# Side-chain changes in a minibinder against a Chamaesiphon nitrogen fixation protein

The target is a nitrogen fixation protein from Chamaesiphon.

Target sequence: MVLDRQSTKASKSLMCPSADAEMSGSVIFGIVVGTPEEPHVVHLDRVKPIPPELLALDAPVKPAEMFRIAATCIENGCAHFDGAKCRLTARIVDGLPTVTDRLPACAIRATCRWWYQEGAAACLRCQQVVRDNYVASEELIDAIDPSVYED

Starting binder sequence: NERIKKLDKLIKILKKISFSVLFQQLLRIYFKAKSEEEKEFILKKMKENKAEILKEIEENEEELREYMKKNFTKKELKKFKEILGIN

Folding the sequences together gives this model.
Amino acid sequence: MVLDRQSTKASKSLMCPSADAEMSGSVIFGIVVGTPEEPHVVHLDRVKPIPPELLALDAPVKPAEMFRIAATCIENGCAHFDGAKCRLTARIVDGLPTVTDRLPACAIRATCRWWYQEGAAACLRCQQVVRDNYVASEELIDAIDPSVYED
Amino acid sequence: NERIKKLDKLIKILKKISFSVLFQQLLRIYFKAKSEEEKEFILKKMKENKAEILKEIEENEEELREYMKKNFTKKELKKFKEILGIN
């Protein structure tokens, strides 16, 4: 069967590696370290579920500022999705430098939307991508949150 | 205070999820702390987890020392080193 991009891709449980804790099927696959200017993601050996107490905490630091989170790609429900492909992973590959010269270990690679579309090119850049980068104040964070990380 | 209570709960969750990078996460939280009270609380957490943090530092020493030197004042570095018992 020739894979129908509309139906087959849509029906597969592909994961977005740049998600929020509240999203469907969310799991933690990495830990955010480093500065706000130079964030770095350390990959976990295995995904971890989002602890319910983390969702209920209303902490001064959002989960995505501390954890790299993957969740079910919602395709056309996402501003980055153009009906066929995720534009965010393409922008990552086109616009960001590589941060490693070898494919990092990744617990979600087999189901990752970014891997599916861009392969290793996305993975060599992925560990610098942080959805809710921590900054000096909550008000400033809200005001300067980039559109690329809004989803 | 409420922010400290929430930070305490967050740090407990961090320890469950990824103990091997606890120091790096505490430094990240310290860097963005909003008050001296929050900074002192994070220093207290470094002291409480000294053994695990020393192991993390030993495994990544050059990188972590360079990160600390670039991003923290001499006074802050002295305080971190005293709490952790390192040179």
């Amino acid at each position: 069967m020739v894979l129908d991009r509309q139906s087959t891709k849509a029906s597969k449980s592909l994961m977005c590696p740049s998600a929020d804790a509240e999203m469907s099927g969310s799991v933690i696959f990495g830990i955010v370290v480093g500065t706000p200017e130079e964030p770095h993601v350390v990959h976990l050996d295995r995904v971890k579920p989002i602890p319910p107490e983390l969702l209920a905490l209303d902490a001064p630091v959002k989960p995505a500022e501390m954890f790299r989170i993957a969740a079910t790609c919602i395709e056309n429900g996402c501003a980055h999705f153009d009906g066929a492909k995720c534009r965010l992973t393409a922008r990552i590959v086109d616009g960001l430098p590589t941060v490693t010269d070898r494919l990092p270990a990744c617990a979600i690679r087999a189901t990752c939307r970014w891997w599916y579309q861009e392969g290793a090119a996305a993975c060599l850049r992925c560990q610098q991508v942080v959805r809710d980068n921590y900054v000096a104040s909550e008000e400033l964070i809200d005001a300067i949150d980039p559109s690329v990380y809004e989803d | 205070n409420e922010r400290i209570k929430k930070l305490d709960k967050l740090i407990k969750i961090l320890k469950k999820i990824s103990f091997s990078v606890l120091f790096q996460q505490l430094l990240r939280i310290y860097f963005k702390a909003k008050s001296e009270e929050e900074k002192e609380f994070i220093l207290k957490k470094m002291k409480e987890n000294k053994a695990e943090i020393l192991k993390e530092i030993e495994e990544n020493e050059e990188e972590l020392r360079e990160y600390m030197k670039k991003n923290f004042t001499k006074k802050e570095l002295k305080k971190f080193k005293e709490i952790l018992g390192i040179n």

All structures and effects on binding described here come from computation rather than experiment.

## 1. L10Y

Binder L10, in helix 1, only grazes target L54, L57, V61 and M66. With tyrosine in its place, the candidate comes out far behind the starting design in the prediction. The ring presses against those residues and target A59, but binder R3 loses target P60, and binder K6 loses its hydrogen bond to the target D58 backbone. The extra bulk probably unseats the beginning of the helix.

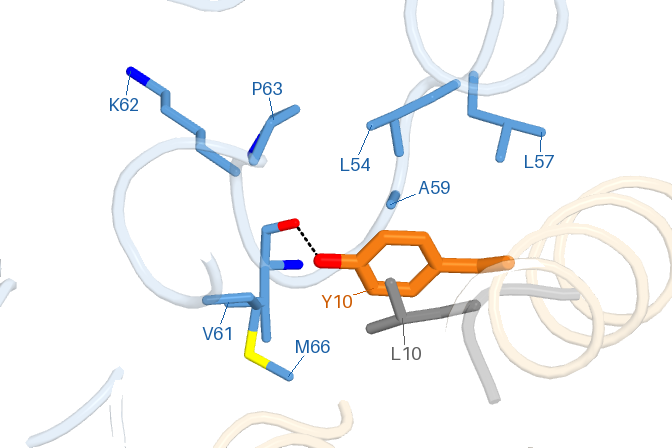
L10Y beside target L54, L57, V61 and M66, with the old side chain gray, the new one orange and target residues blue. These views use one predicted model apiece and draw its polar contacts as dashes; a bond that most other predictions lack is treated as absent in the text.

## 2. L10S/I17W

Both changes fall in helix 1, where L10 makes light contact and I17 rests against target P51 and F67. This candidate comes out behind in the prediction. Serine touches target V61, while tryptophan keeps P51, loses F67 and hydrogen-bonds to E53. Binder R3 and K6 again give up contacts. Poorer nonpolar packing may be responsible, through either change.

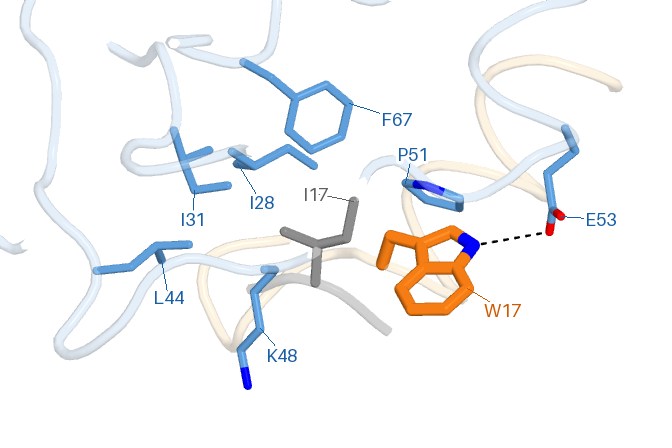
I17W with target I28, P51, E53 and F67.

## 3. K6W/Q25M

Binder K6, in helix 1, lies along target L57 to P60, forming a salt bridge with D58 and a hydrogen bond to its backbone. Binder Q25, in helix 2, touches target I31 and M66 and hydrogen-bonds to the M66 backbone. In the prediction, the pair comes out behind. Tryptophan retains only target A59 and P60, and methionine only I31. The lost polar bonds are a plausible cost.

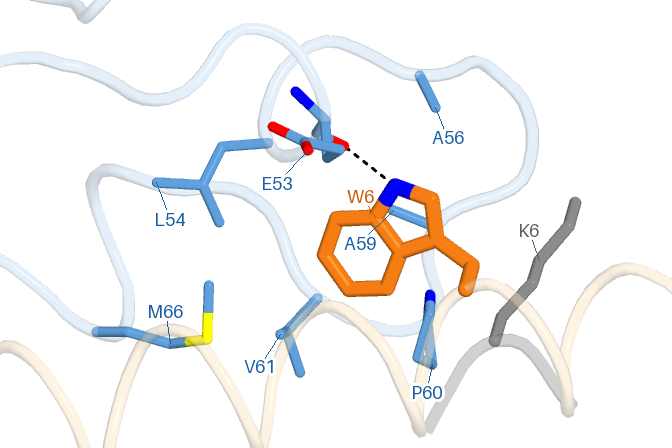
K6W near target A59, P60 and V61.

## 4. L10I

The loosely engaged L10 of helix 1 becomes its isomer, isoleucine. The candidate comes out behind the starting design in the prediction. Isoleucine settles against target L57 and M66, but binder Q25 and I29 lose their packing with that methionine. Branching closer to the backbone may disturb how the two helices share it.

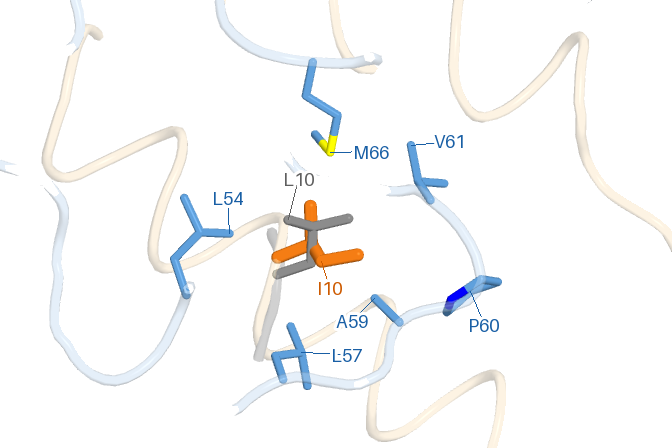
L10I among target L54, L57, V61 and M66.

## 5. K32W/K34N

Binder K32, in helix 2, touches target P36 and Y134, while K34, in the following loop, has no lasting contact. The prediction puts this candidate about level, so the starting design stays. Tryptophan meets target V61 and M66 instead, and asparagine remains unengaged. Binder L10 gains contacts as L7 and Q25 lose some, which may amount to an even trade.

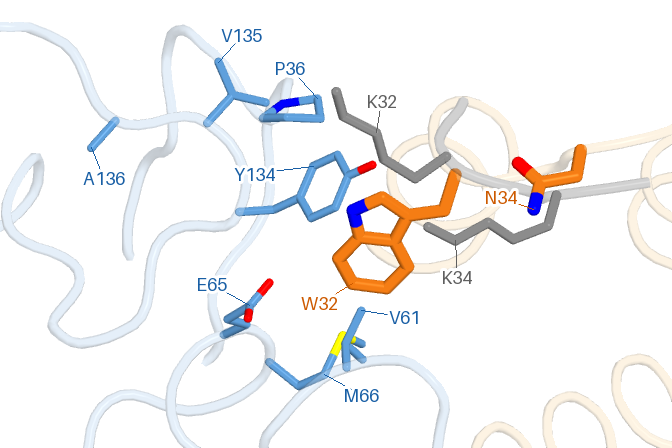
K32W/K34N with target P36, V61, M66 and Y134.

## 6. S18D/V21D

In the binder loop after helix 1, S18 brushes target I31 and L44, and V21 sits against target I31, V33 and V42. The aspartates come out roughly even in the prediction and are not kept. Binder D18 just reaches target K48, and D21 retains only target I31. Binder F19 now meets target I28, L44 and F67, perhaps offsetting the cost of placing charges beside a nonpolar surface.

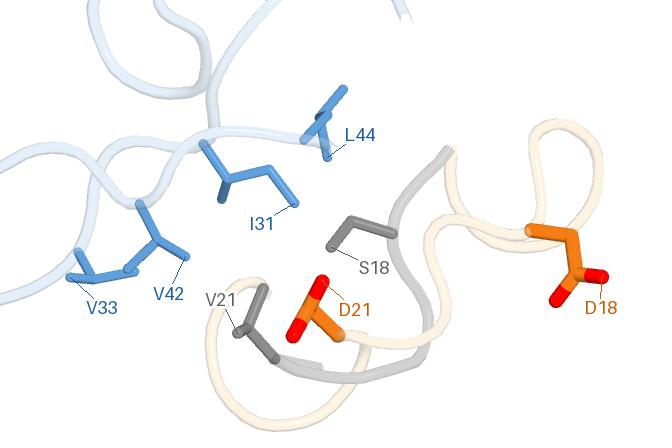
S18D/V21D beside target I31, V33, V42 and L44.

## 7. V21L

Loop residue V21, which contacts target I31, V33 and V42, grows by one carbon. The predicted standing is essentially unchanged, and valine stays. Leucine holds target I31 and V42 but lets go of V33, so its greater length seems to add little here.

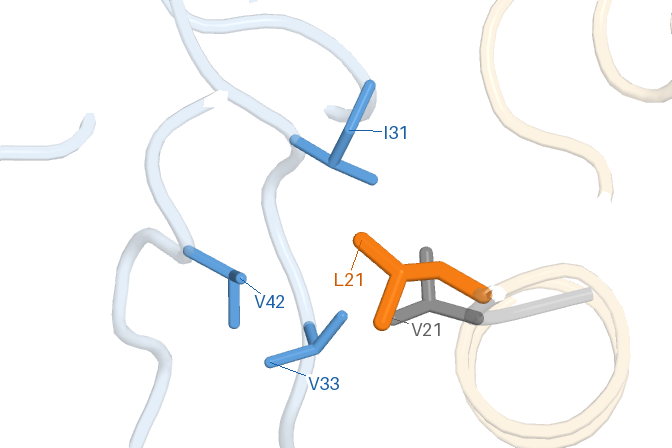
V21L with target I31, V33 and V42.

## 8. R3L/Y67L

Binder R3, in helix 1, touches target P60, and binder Y67, in helix 3, lies over the target loop at G34 and T35. The two leucines come out far behind in the prediction. Binder L3 keeps target P60, but L67 contacts target V33 and V42 instead of the loop, and binder K6 loses part of its hold. Removing the ring may matter, although neither change is tested alone.

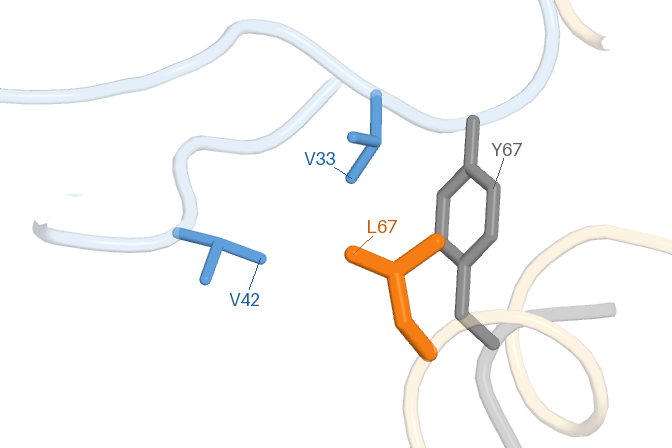
Y67L near target V33 and V42, with the old binder superimposed on the new pose.

## 9. Y67F

Binder Y67, resting on target G34 and T35, loses only its hydroxyl. This candidate comes out ahead in the prediction and becomes the best design so far. Phenylalanine keeps both contacts, while binder R28 gains target M66 and binder Q25 loses its hydrogen bond there. Glycine leaves the backbone accessible to a flat ring, and the hydroxyl may have been costly to shield from water. The contacts alone do not explain the gain.

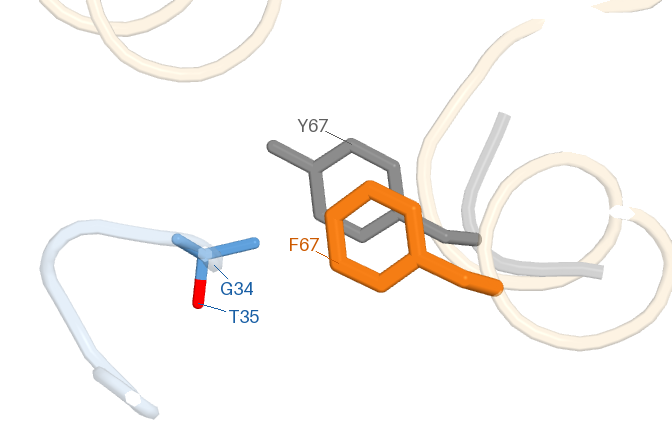
Y67F beside target G34 and T35.

## 10. I13L/Q24L

Binder I13, in helix 1, contacts target E53 and L54, and Q24, in helix 2, contacts target V33. Against the Y67F design, the pair comes out far behind in the prediction. Both leucines gain partners, target L57 for L13 and target I31 and V42 for L24. However, the binder shifts, and its R28 loses a hydrogen bond to the target T35 backbone. Local packing seems to come at the expense of overall fit.

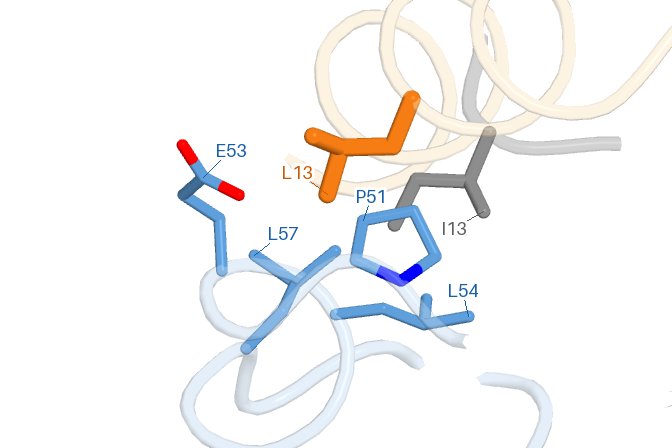
I13L among target P51, E53, L54 and L57.

## 11. I17D/Q25Y

In the best design so far, binder I17 nestles against target I28, P51 and F67, and binder Q25 touches target I31. The prediction places this candidate far behind. Aspartate only skims target K48 and P51. Tyrosine adds target M66 and F67, with a hydrogen bond to the M66 backbone, but binder R28 loses target V32 and V33. A charge at a nonpolar patch and crowding by tyrosine could each contribute.

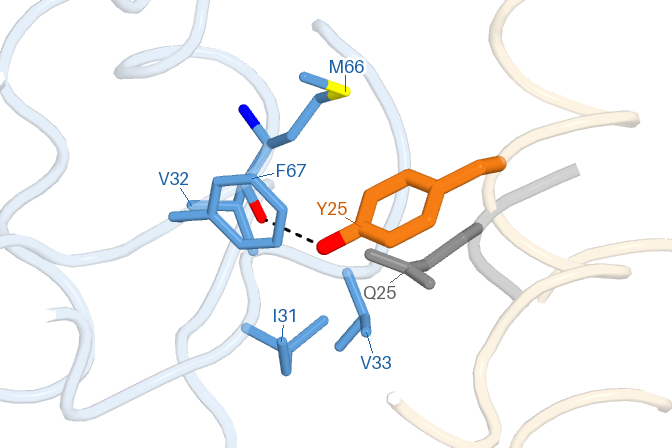
Q25Y with target I31, V32, V33, M66 and F67.

## 12. I13V/F67M

Binder I13 leans on target E53 and L54, and the binder's F67 covers target G34 and T35. Changing both leaves the candidate far behind in the prediction. Valine keeps only target L54, and methionine finds no stable partner. Reduced packing at one or both sites probably accounts for the drop.

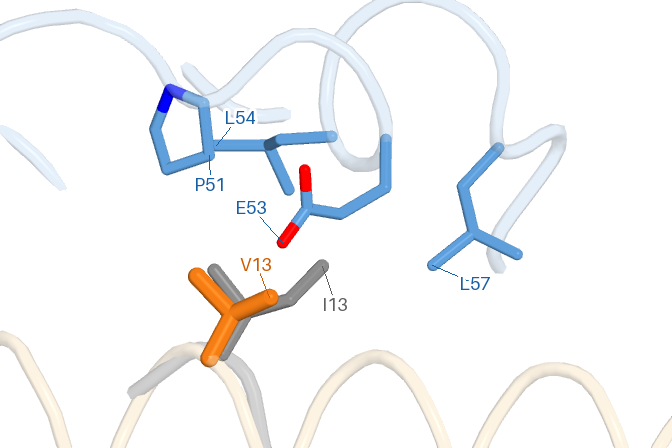
I13V near target P51, E53, L54 and L57.

## 13. V21L/E82K

Binder V21 touches target I31, V33 and V42, whereas E82, in helix 4, makes no persistent contact. Together the changes come out ahead in the prediction, and both carry forward. Leucine again holds target I31 and V42, binder S18 gains target I31, and lysine stays off the interface. V21L alone was level in candidate 7, so the charge reversal may help indirectly. That comparison lacked Y67F, however, which leaves the credit uncertain.

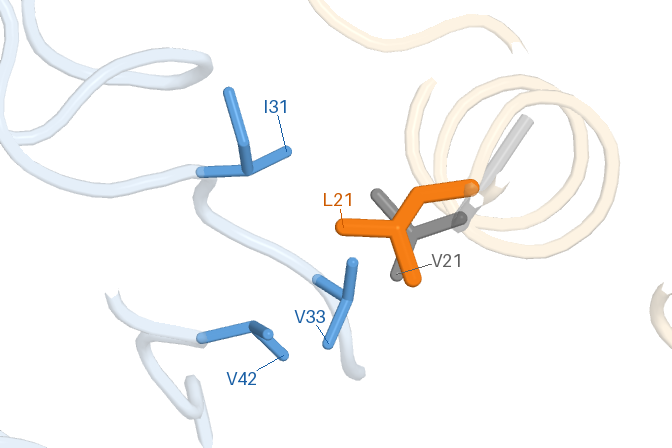
V21L beside target I31, V33 and V42.

## 14. I29L/K32F

In helix 2, binder I29 touches target M66, while K32 now contacts target V61 and forms a salt bridge with target E65. The candidate comes out ahead in the prediction and replaces the best design so far. Leucine spans target V61 and M66, and phenylalanine lies against P36, V61 and E65. Binder R28 takes up a salt bridge with target E65. The pair plausibly extends nonpolar coverage while leaving that acid partnered.

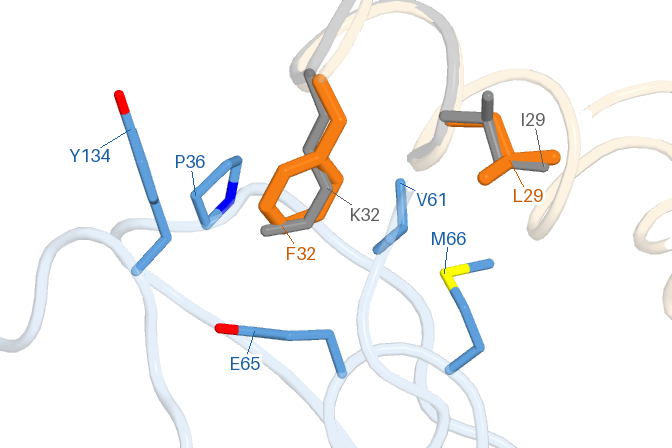
I29L/K32F with target P36, V61, E65 and M66.

## 15. I17V/L21Y

Binder I17 contacts target I28, P51 and F67, and its backbone hydrogen-bonds to target K48. Binder L21 meets target I31 and V42. This pair finishes about level in the prediction and is set aside. Valine loses only target P51, tyrosine keeps leucine's partners, and binder I13 picks up target P51 and F67, possibly compensating for its smaller neighbor.

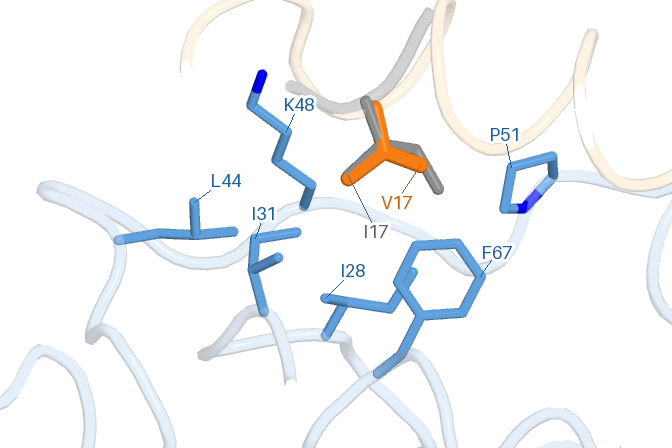
I17V among target I28, K48, P51 and F67.

## 16. I13F

Binder I13, against target E53 and L54, becomes aromatic. In the prediction, this single change comes out far behind. The ring leaves target E53 and contacts I28, P51, L54 and F67, while binder K6 loses its packing with target L57 and D58 and its salt bridge. As in candidate 1, a bulky residue appears to pry another part of helix 1 loose.

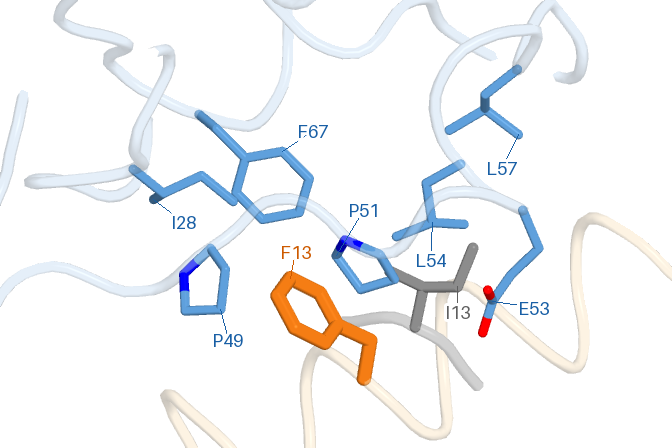
I13F with target I28, P51, E53, L54 and F67.

## 17. K6A/I17V

Binder K6 touches target L57, D58 and P60, with a salt bridge to D58, and binder I17 covers target I28, P51 and F67. The smaller residues come out about even in the prediction and are not adopted. Alanine keeps only target P60, valine preserves isoleucine's contacts, and binder I13 again gains target P51 and F67. The salt bridge seems dispensable here, perhaps because of that added packing.

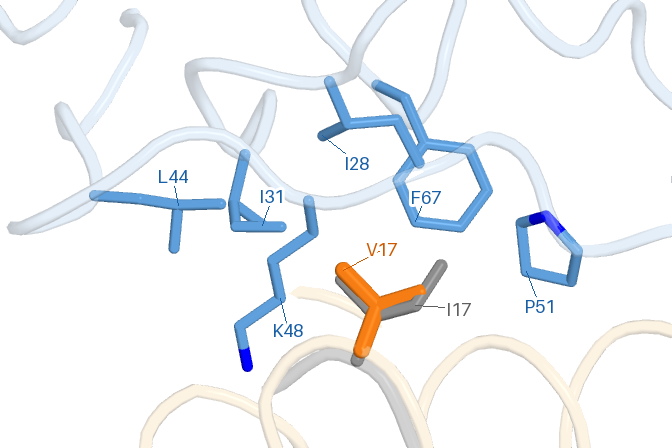
I17V beside target I28, K48, P51 and F67.

## The best design and what the target favors

Candidate 14 is the best overall. It carries V21L/I29L/K32F/Y67F/E82K and comes out far ahead of the starting design in the prediction, with a confidently modelled interface.

Final binder sequence: NERIKKLDKLIKILKKISFSLLFQQLLRLYFFAKSEEEKEFILKKMKENKAEILKEIEENEEELREFMKKNFTKKELKKFKKILGIN

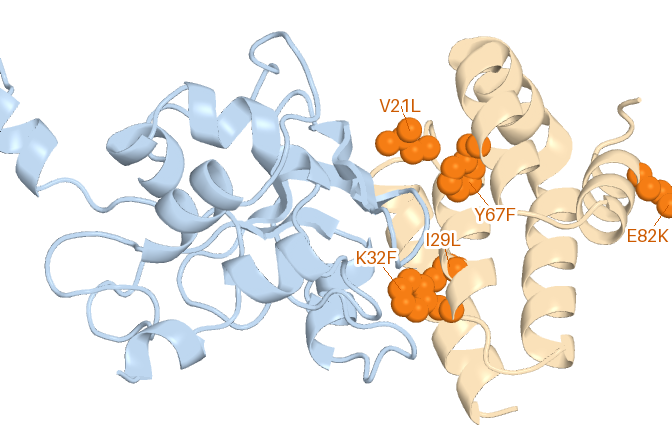
The final complex, with the target pale blue, the binder pale orange and the side chains that differ from the start as orange spheres.

Along helix 1, the predictions favor aliphatic side chains of moderate size. Binder L10, I13, L14 and I17 face a largely nonpolar target surface that includes P51, L54, M66 and F67. Every candidate that alters L10 or I13 falls behind, while position 17 tolerates valine. At the edge, binder K6 and K16 pair with target D58 and E53, though the first pairing appears optional.

Binder position 21, over target I31 and V42, is more permissive, with leucine in the best design. In helix 2, the favored arrangement keeps Q25 and R28 hydrogen-bonded to the target backbone and sets nonpolar L29 and F32 together against target P36, V61 and M66. Over target G34 and T35, phenylalanine fares best of the residues tried at binder position 67.

The predictions argue against aromatic rings at binder positions 10 and 13. Less certainly, because the changes come in pairs, they also disfavor aspartate or tryptophan at 17 and loss of the ring at 67. A side chain that gains contacts can still weaken predicted binding, so judge each change by what happens across the whole interface.